Student: What chemical problem does the site on this Clostridium 2',5' RNA ligase family protein pose?

Tutor: It mixes charged, polar and aromatic side chains. A binder must displace water from them and offer suitable partners in return. The structures and outcomes we discuss are all computed predictions, with no measurements behind them.

Student: The target sequence is: MDRYVIVNILSGEALKLHEKIVEDVCFKFNVQRQKLPGHITLKAPFETNNIDRIEEVIKAFCNQNSKAPIKIEGINHFRNNVIYMDIHPSREAIKLHENLYTELKKIDFLEWKPNESKNRTFHSTIVSRRIQKKFDDIWNYVNNYNFSFDSYIDNITIMKWTNYRWQTYKKFKL

The starting 75-residue minibinder is: MVDLDNFRSDDPFLREAHAAVESLRERRRRGDGPQDFEDPDLAEDADLIRRAEAAARGDGERGRISRALLARAAE

The predicted pose of the binder on its target:
Amino acid sequence: MDRYVIVNILSGEALKLHEKIVEDVCFKFNVQRQKLPGHITLKAPFETNNIDRIEEVIKAFCNQNSKAPIKIEGINHFRNNVIYMDIHPSREAIKLHENLYTELKKIDFLEWKPNESKNRTFHSTIVSRRIQKKFDDIWNYVNNYNFSFDSYIDNITIMKWTNYRWQTYKKFKL
Amino acid sequence: MVDLDNFRSDDPFLREAHAAVESLRERRRRGDGPQDFEDPDLAEDADLIRRAEAAARGDGERGRISRALLARAAE
């Protein structure tokens, strides 16, 4: 069994800004950098010995769908656990994710977390690991970043957990 | 009896497992976030908890301390 996650990897100005904020926060507060490049999670982590079947579903999905607009604006948080760049999806991006969810649900061996649904808050994590004691300080600092720009969900990328890091297994363009 | 409020260990695994347990308890104190389950970086702490479960079946000090950590995580 190998461990995977399915994400959209940020690109262009979105990726540059995400990396800048992550470097700033991790240096200033001495907290651990995340082990993925800037991303939006599309399917929560799962384990399988049959990634080829998932690969086929995603390839077909990307051939039948197009990139979808998002707006990246503001910073938000889930409790004191995750601080993230807020993602405001277009109607097309919401539909893209719902359709991907539906196709993946047809795969009988694919693992789903108890609260994992097609109804979600799109986000790109800045920091999340063991930040609880420093949360108020990090939040007060990082919430001063001000940005608003357009981007896209333009790829579906399978990341594989290998040698204590996430590595790109296969990237599919939309 | 293990002092989990002032925990120290020369075992790197036990230090990491203790840190993962403390992070989990802090999240439970404020409540789980709505999409914490999909965060790949939080998944590493979940892996440490699973490894502690495996170690807890052992008879040595690592097993004994892992059992204490798991009891604390369940609180």

Would Q35D+L42T make the binder better?

Tutor: The starting design has no reliable placement on the target, so binder Gln35, in a loop, and Leu42, in helix 2, have no assignable contacts. Probably not; the variant looks worse. It also lacks a reliable placement, so contacts cannot explain the decline.

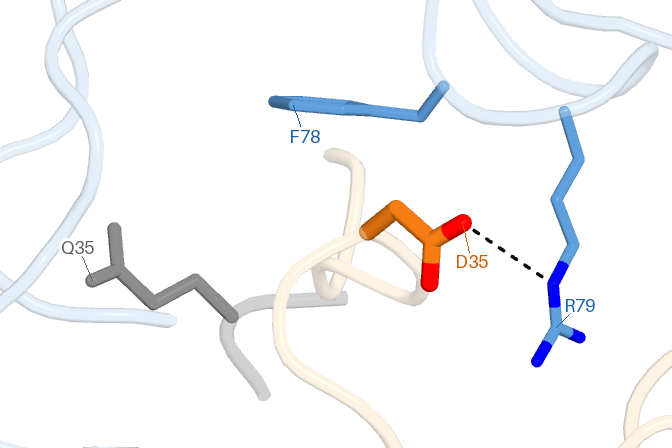
Q35D near target Phe78 and Arg79, with the old binder laid onto the new pose, the old side chain gray, the new one orange and target residues blue. Only one of the repeated predictions is pictured each time, with dashes for its possible hydrogen bonds; the discussion ignores those that don't recur across predictions.

Student: Is E26D+E44K harmful or helpful to the complex?

Tutor: Binder Glu26, in helix 1, and Glu44, in helix 2, likewise have no known partners. The prediction is harmful. Shortening one acid and reversing the other's charge leaves the docking uncertain, and the starting design stays.

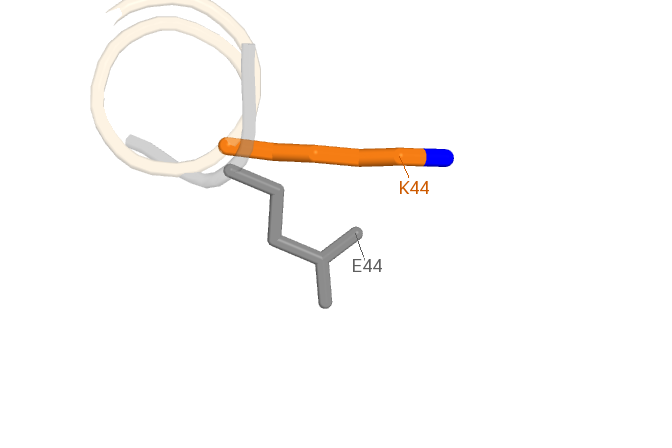
E44K, with the old binder laid onto the new pose and no target residue close enough to draw.

Student: Does P34L+D39E make this a better binder?

Tutor: Neither binder Pro34, in the loop, nor Asp39, in helix 2, has defined contacts. Yes, it is predicted to, and this becomes the running best. A definite pose appears: binder Glu39 hydrogen-bonds to target His123 and Thr125 and rests against Val82, while binder Leu34 grazes target Arg79. Glutamate's longer reach may help, though removing proline could also free the loop.

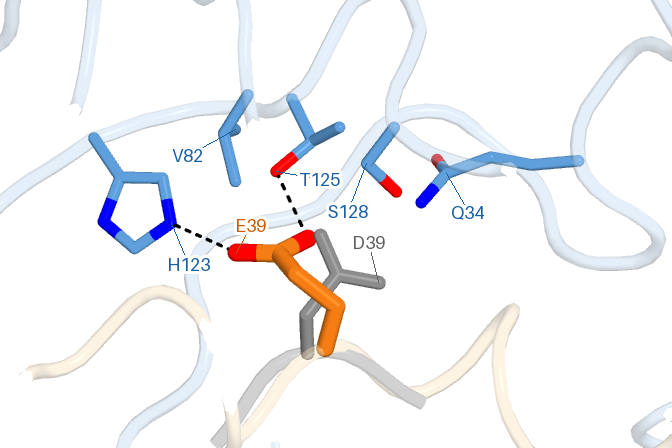
D39E with target Gln34, Val82, His123, Thr125 and Ser128.

Student: How does A20W+D36Q fare compared with the running best?

Tutor: Binder Ala20, in helix 1, brushes target Arg130. Binder Asp36, in the loop, salt-bridges to target Arg79, hydrogen-bonds to Asn81 and lies against Phe78. The variant is predicted to fare worse, with no dependable pose. Either the lost charge or tryptophan's bulk could be responsible.

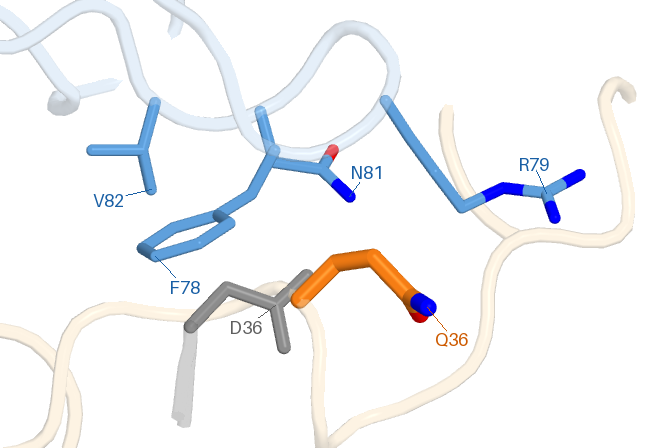
D36Q with target Phe78, Arg79, Asn81 and Val82.

Student: Should I expect R27F+E39D to boost binding?

Tutor: Binder Arg27, in helix 1, touches target Asn81 and hydrogen-bonds to the Ser128 backbone, while binder Glu39 holds target His123 and Thr125. No, expect a decline. The placement becomes uncertain, perhaps because phenylalanine cannot replace arginine's hydrogen bond, or because aspartate falls short of its partners.

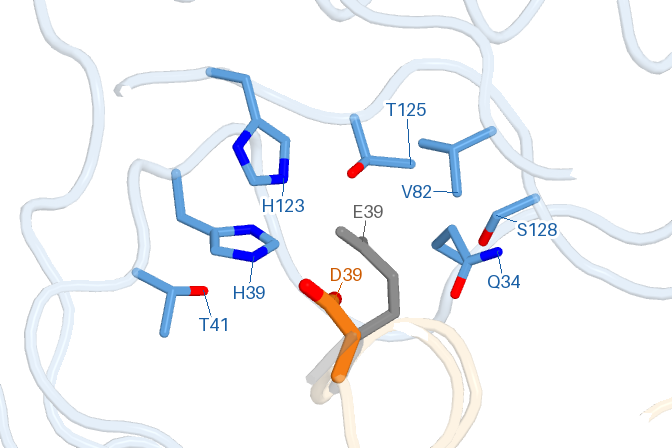
E39D with target residues including His39, Thr41, His123 and Thr125.

Student: Should I prioritize E44Y+D45Q when choosing binders to make?

Tutor: In helix 2, binder Glu44 salt-bridges to target Lys35 and Arg129, hydrogen-bonds to Gln32 and leans on Trp161. Binder Asp45 pairs with target Arg129 and Arg130. No, deprioritize it; predicted binding falls sharply. No clear pose remains, plausibly because both substitutions remove negative charge facing a positive patch.

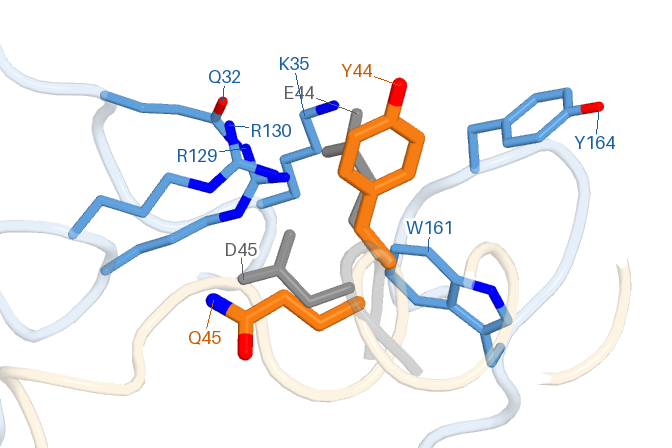
E44Y+D45Q laid onto the earlier design's pose, near target Lys35, Arg129, Arg130 and Trp161.

Student: Would R27M+E44L make the binder better?

Tutor: Binder Arg27 reaches target Asn81 and Ser128, and binder Glu44 pairs with target Lys35 and Arg129. Probably not; it looks far worse. The variant cannot be placed with confidence. Hydrophobic side chains presumably cannot satisfy these polar partners, though neither substitution is tested alone.

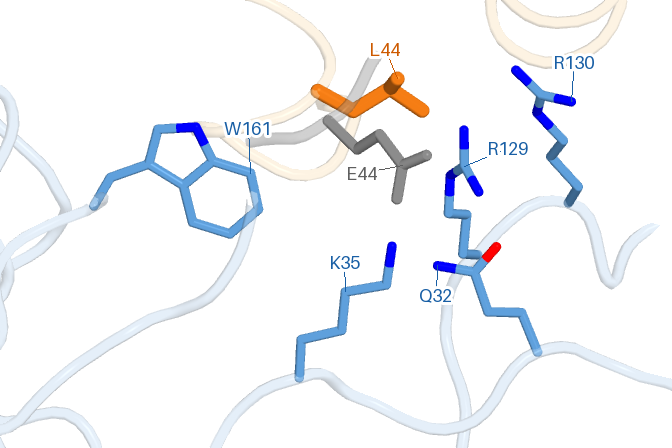
E44L laid onto the earlier design's pose, near target Gln32, Lys35, Arg129 and Trp161.

Student: Is E26T+F37E harmful or helpful?

Tutor: Binder Glu26 rests against target Gln132, and binder Phe37, in the loop, just reaches target Lys113. It is predicted to be very harmful, and the docking becomes unreliable. Those modest contacts do not explain so large a loss; the binder's own helix or loop might be disturbed.

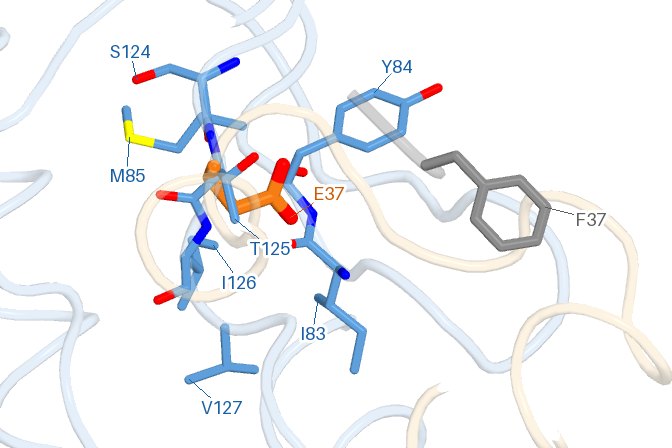
F37E laid onto the earlier design's pose, near target Tyr84, Met85, Thr125 and Ile126.

Student: Does E38Y+D47M make this a better binder?

Tutor: Binder Glu38, in the loop, salt-bridges to target Arg120 and touches Ala44 and Lys113, close to the like-charged Glu116. Binder Asp47, in helix 2, pairs with target Arg3 and hydrogen-bonds to Trp161. No, the prediction is a worse one, without a settled pose. Losing the salt bridges may outweigh any relief from repulsion.

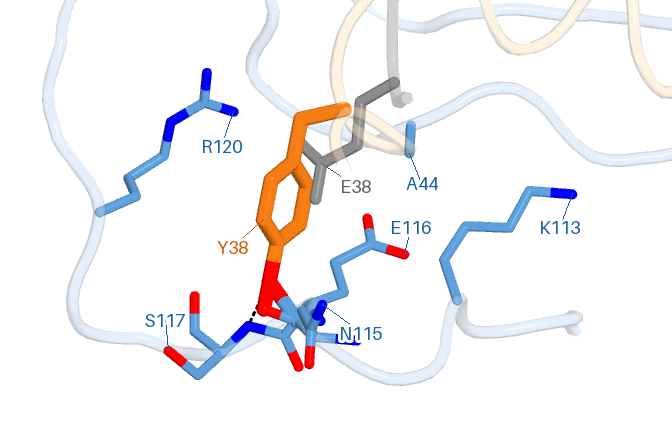
E38Y with target Ala44, Lys113, Glu116 and Arg120.

Student: How does S23D+R50D fare against the target?

Tutor: Binder Ser23, in helix 1, skims target Arg130 and Gln132. Binder Arg50, in helix 2, pairs with target Glu47 but sits near the positive Arg3. The variant is predicted to fare far better and becomes the running best. Binder Asp23 now salt-bridges to target Arg130, and binder Asp50 to target Arg3, despite nearby Glu47. Better charge matching is the likely reason, though the credit cannot be divided.

The pose also shifts. Binder Asp32 gains target Arg79 and Asn81, and binder Leu34 meets target Pro114, while binder Glu26 and Arg27 lose the contacts described earlier. Binder Glu38 takes over from Glu39 at target His123 and Thr125.

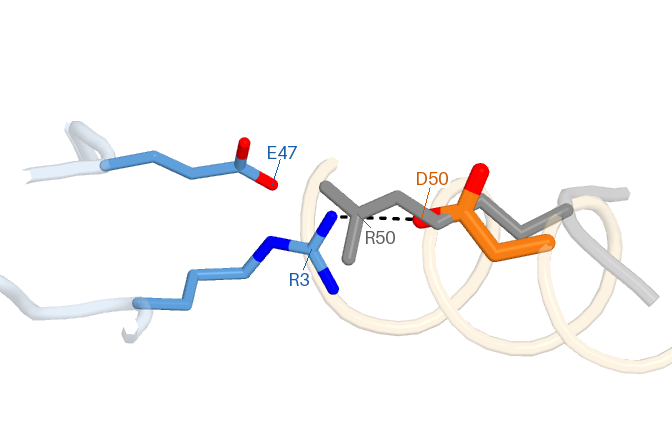
R50D with target Arg3 and Glu47.

Student: Should I expect Q35Y+E38T to boost binding?

Tutor: Binder Gln35 only brushes target Phe78 and Asn115, whereas binder Glu38 now hydrogen-bonds to target Gln34, His39, His123 and Thr125. No, expect a steep decline. Binder Tyr35 finds no lasting partner, and Thr38 merely grazes target Asn81, Val82 and Ser128. A short, neutral threonine probably cannot sustain the carboxylate's network.

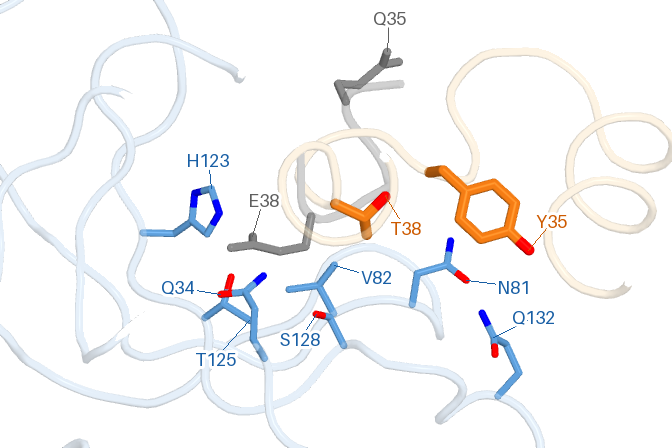
Q35Y+E38T with target Gln34, Asn81, Val82, His123 and Thr125.

Student: Should I prioritize E38T+D47V?

Tutor: Binder Glu38 holds that same network, and binder Asp47 engages target Arg3 and Trp161. No, deprioritize it; predicted binding falls. The pose shifts, leaving binder Thr38 against target Ala44 and Lys113. Binder Val47 touches target Arg3 without pairing with its charge. A new salt bridge from binder Glu16 to target Arg129 apparently cannot compensate.

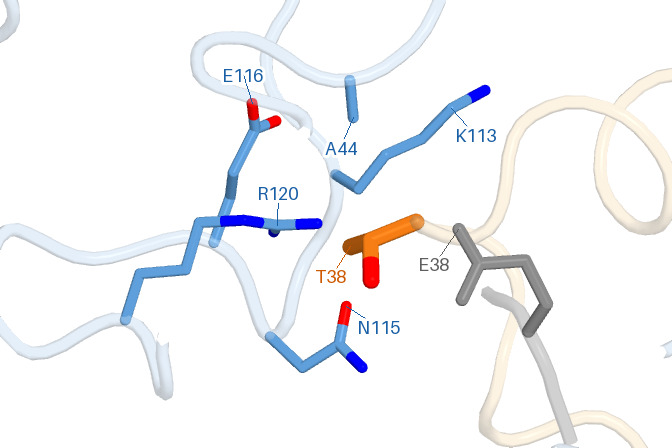
E38T near target Ala44, Lys113 and Arg120, with the old binder laid onto the new pose.

Student: Would R30K+D36A make the binder better?

Tutor: Binder Arg30, in helix 1, hydrogen-bonds to target Asn80 near the like-charged Arg79. Binder Asp36 salt-bridges to that arginine, and its backbone bonds to target Asn81. Probably not; it looks worse. Both replacements make only glancing contacts in a shifted pose, and binder Asp32 also loses its bridge to target Arg79. Depriving that arginine of its acidic partners may be the cost.

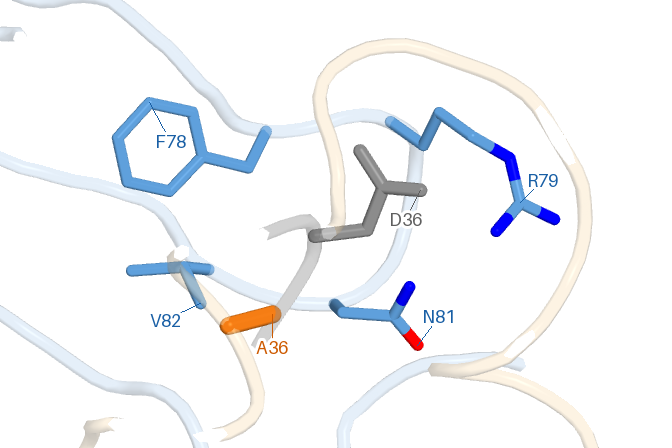
D36A with target Phe78, Arg79, Asn81 and Val82.

Student: Is D23Q+Q35T harmful or helpful to the complex?

Tutor: Binder Asp23 pairs with target Arg130, while binder Gln35 lightly touches target Phe78 and Asn115. Strongly harmful, by the prediction. No trustworthy pose survives. The lost salt bridge is the more obvious suspect, but threonine could also alter the loop.

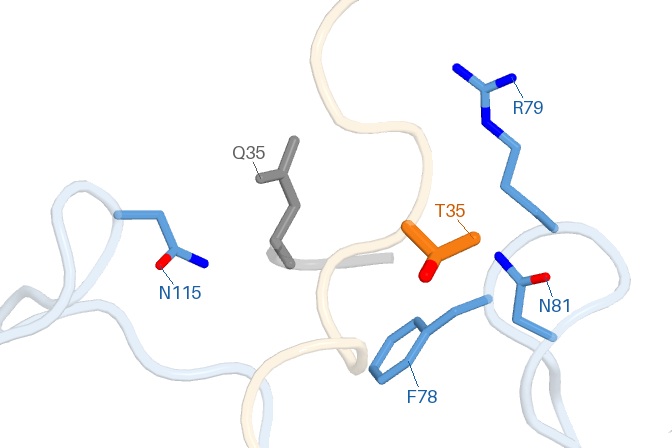
Q35T laid onto the earlier design's pose, near target Phe78, Arg79, Asn81 and Asn115.

Student: Does Q35V+E39D make this a better binder?

Tutor: Binder Gln35 has those same light contacts, and binder Glu39 now lies against target Ala44 and pairs with Arg120. No, it is predicted to be a worse one. Both replacements keep those contacts, and binder Asp39 adds target Pro45, so the local picture does not explain it. Elsewhere, binder Asp32 loses its hydrogen bond to target Asn81 and binder Leu34 leaves target Pro114, which may contribute.

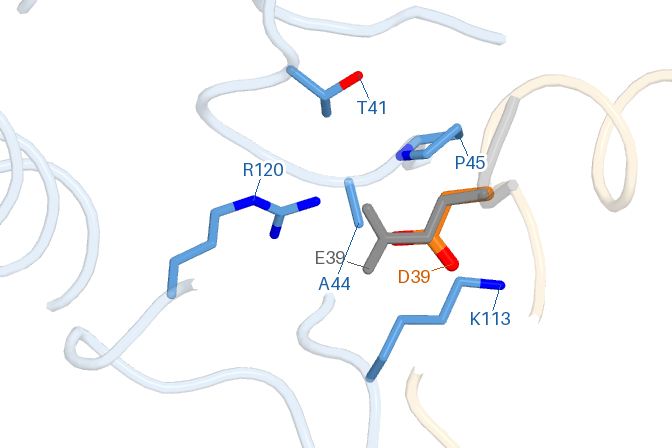
E39D with target Ala44, Pro45, Lys113 and Arg120.

Student: How does E38N+D50F fare compared with the running best?

Tutor: Binder Glu38 bonds to the polar cluster around target His123, and binder Asp50 pairs with target Arg3. The variant is predicted to fare far worse. In a shifted pose, binder Asn38 rests on target Lys113, and binder Phe50 has no consistent partner. Asparagine can form hydrogen bonds, so its departure suggests that the cluster prefers a charged group, although losing the other salt bridge could also move the binder.

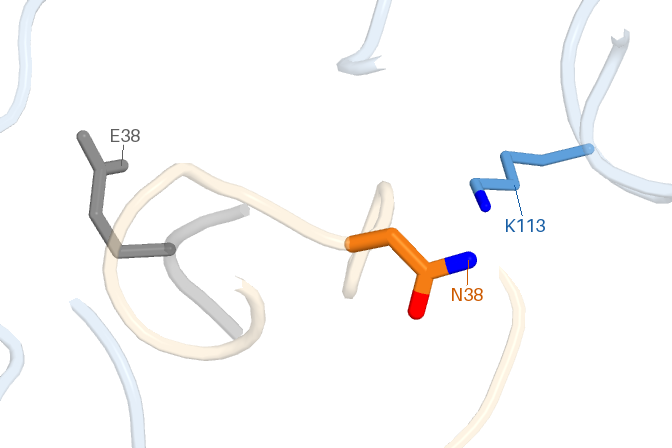
E38N near target Lys113, with the old binder laid onto the new pose.

Student: Should I expect L34Q+R51Y to boost binding?

Tutor: Binder Leu34 sits against target Pro114, and binder Arg51, in helix 2, against target Tyr164. No, expect a large decline. Binder Gln34 only skims target Lys113 and Pro114, and binder Tyr51 makes no persistent contact. Glutamine may be too polar for the proline ring, and tyrosine may lack arginine's flexible reach.

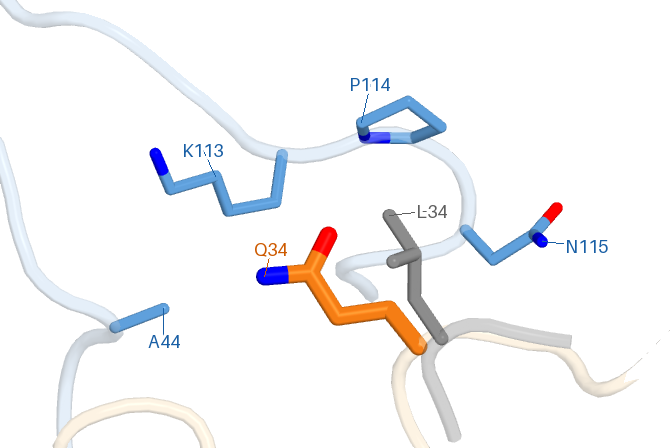
L34Q with target Ala44, Lys113, Pro114 and Asn115.

Student: Should I prioritize F37Y+E38D?

Tutor: Binder Phe37 rests on target Asn81, and binder Glu38 hydrogen-bonds to target Gln34, His39, His123 and Thr125. Yes, prioritize it; predicted binding rises, making it the running best. Binder Tyr37 stays on target Asn81. Binder Asp38 keeps those bonds except the one to target His39, and nestles against target Val82. Binder Asp41 also gains a salt bridge to target Arg129, but that appears in some losing variants too. The shorter acid may fit more comfortably, though tyrosine's share cannot be separated.

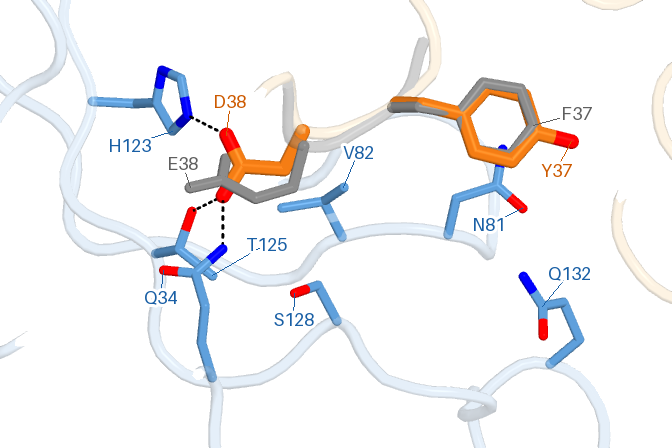
F37Y+E38D with target Gln34, Asn81, Val82, His123 and Thr125.

Student: Which design is best overall?

Tutor: That variant, which carries P34L+D39E, S23D+R50D and F37Y+E38D. It is predicted to be far better than the start, with a confidently modelled interface. Its sequence is: MVDLDNFRSDDPFLREAHAAVEDLRERRRRGDGLQDYDEPDLAEDADLIDRAEAAARGDGERGRISRALLARAAE

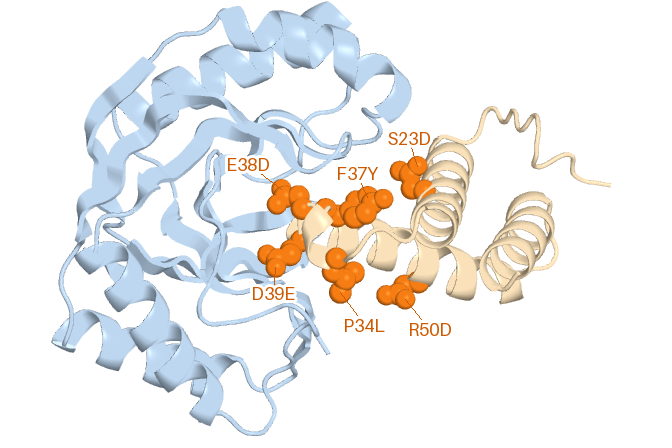
The whole final complex, with the target pale blue, the binder pale orange and side chains that differ from the start as orange spheres.

Student: So what does this target want from a binder?

Tutor: The predictions favor well-placed carboxylates facing its arginines. Binder Asp23 meets target Arg130, binder Asp32 and Asp36 meet target Arg79, and binder Glu39 meets target Arg120. Along helix 2, binder Asp41, Glu44 and Asp45 gather around target Arg129, while binder Asp47 and Asp50 share target Arg3.

They also favor an acid at binder position 38, hydrogen-bonding to target Gln34, His123 and Thr125. Length seems to matter along with charge, since the best design has aspartate at 38 and glutamate at 39. Packing completes the interface: binder Leu34 on target Pro114, binder Tyr37 on target Asn81, binder Ala43 on target Pro45 and Trp166, and binder Arg51 on target Tyr164.

The predictions argue against replacing the interface acids with neutral side chains, even similar amides, against a polar residue at binder position 34, and against an acid in place of the aromatic ring at 37. No variant that changes binder Gln35 comes out ahead. Because the substitutions all come in pairs, the overall preference for acids is better supported than any single position's contribution.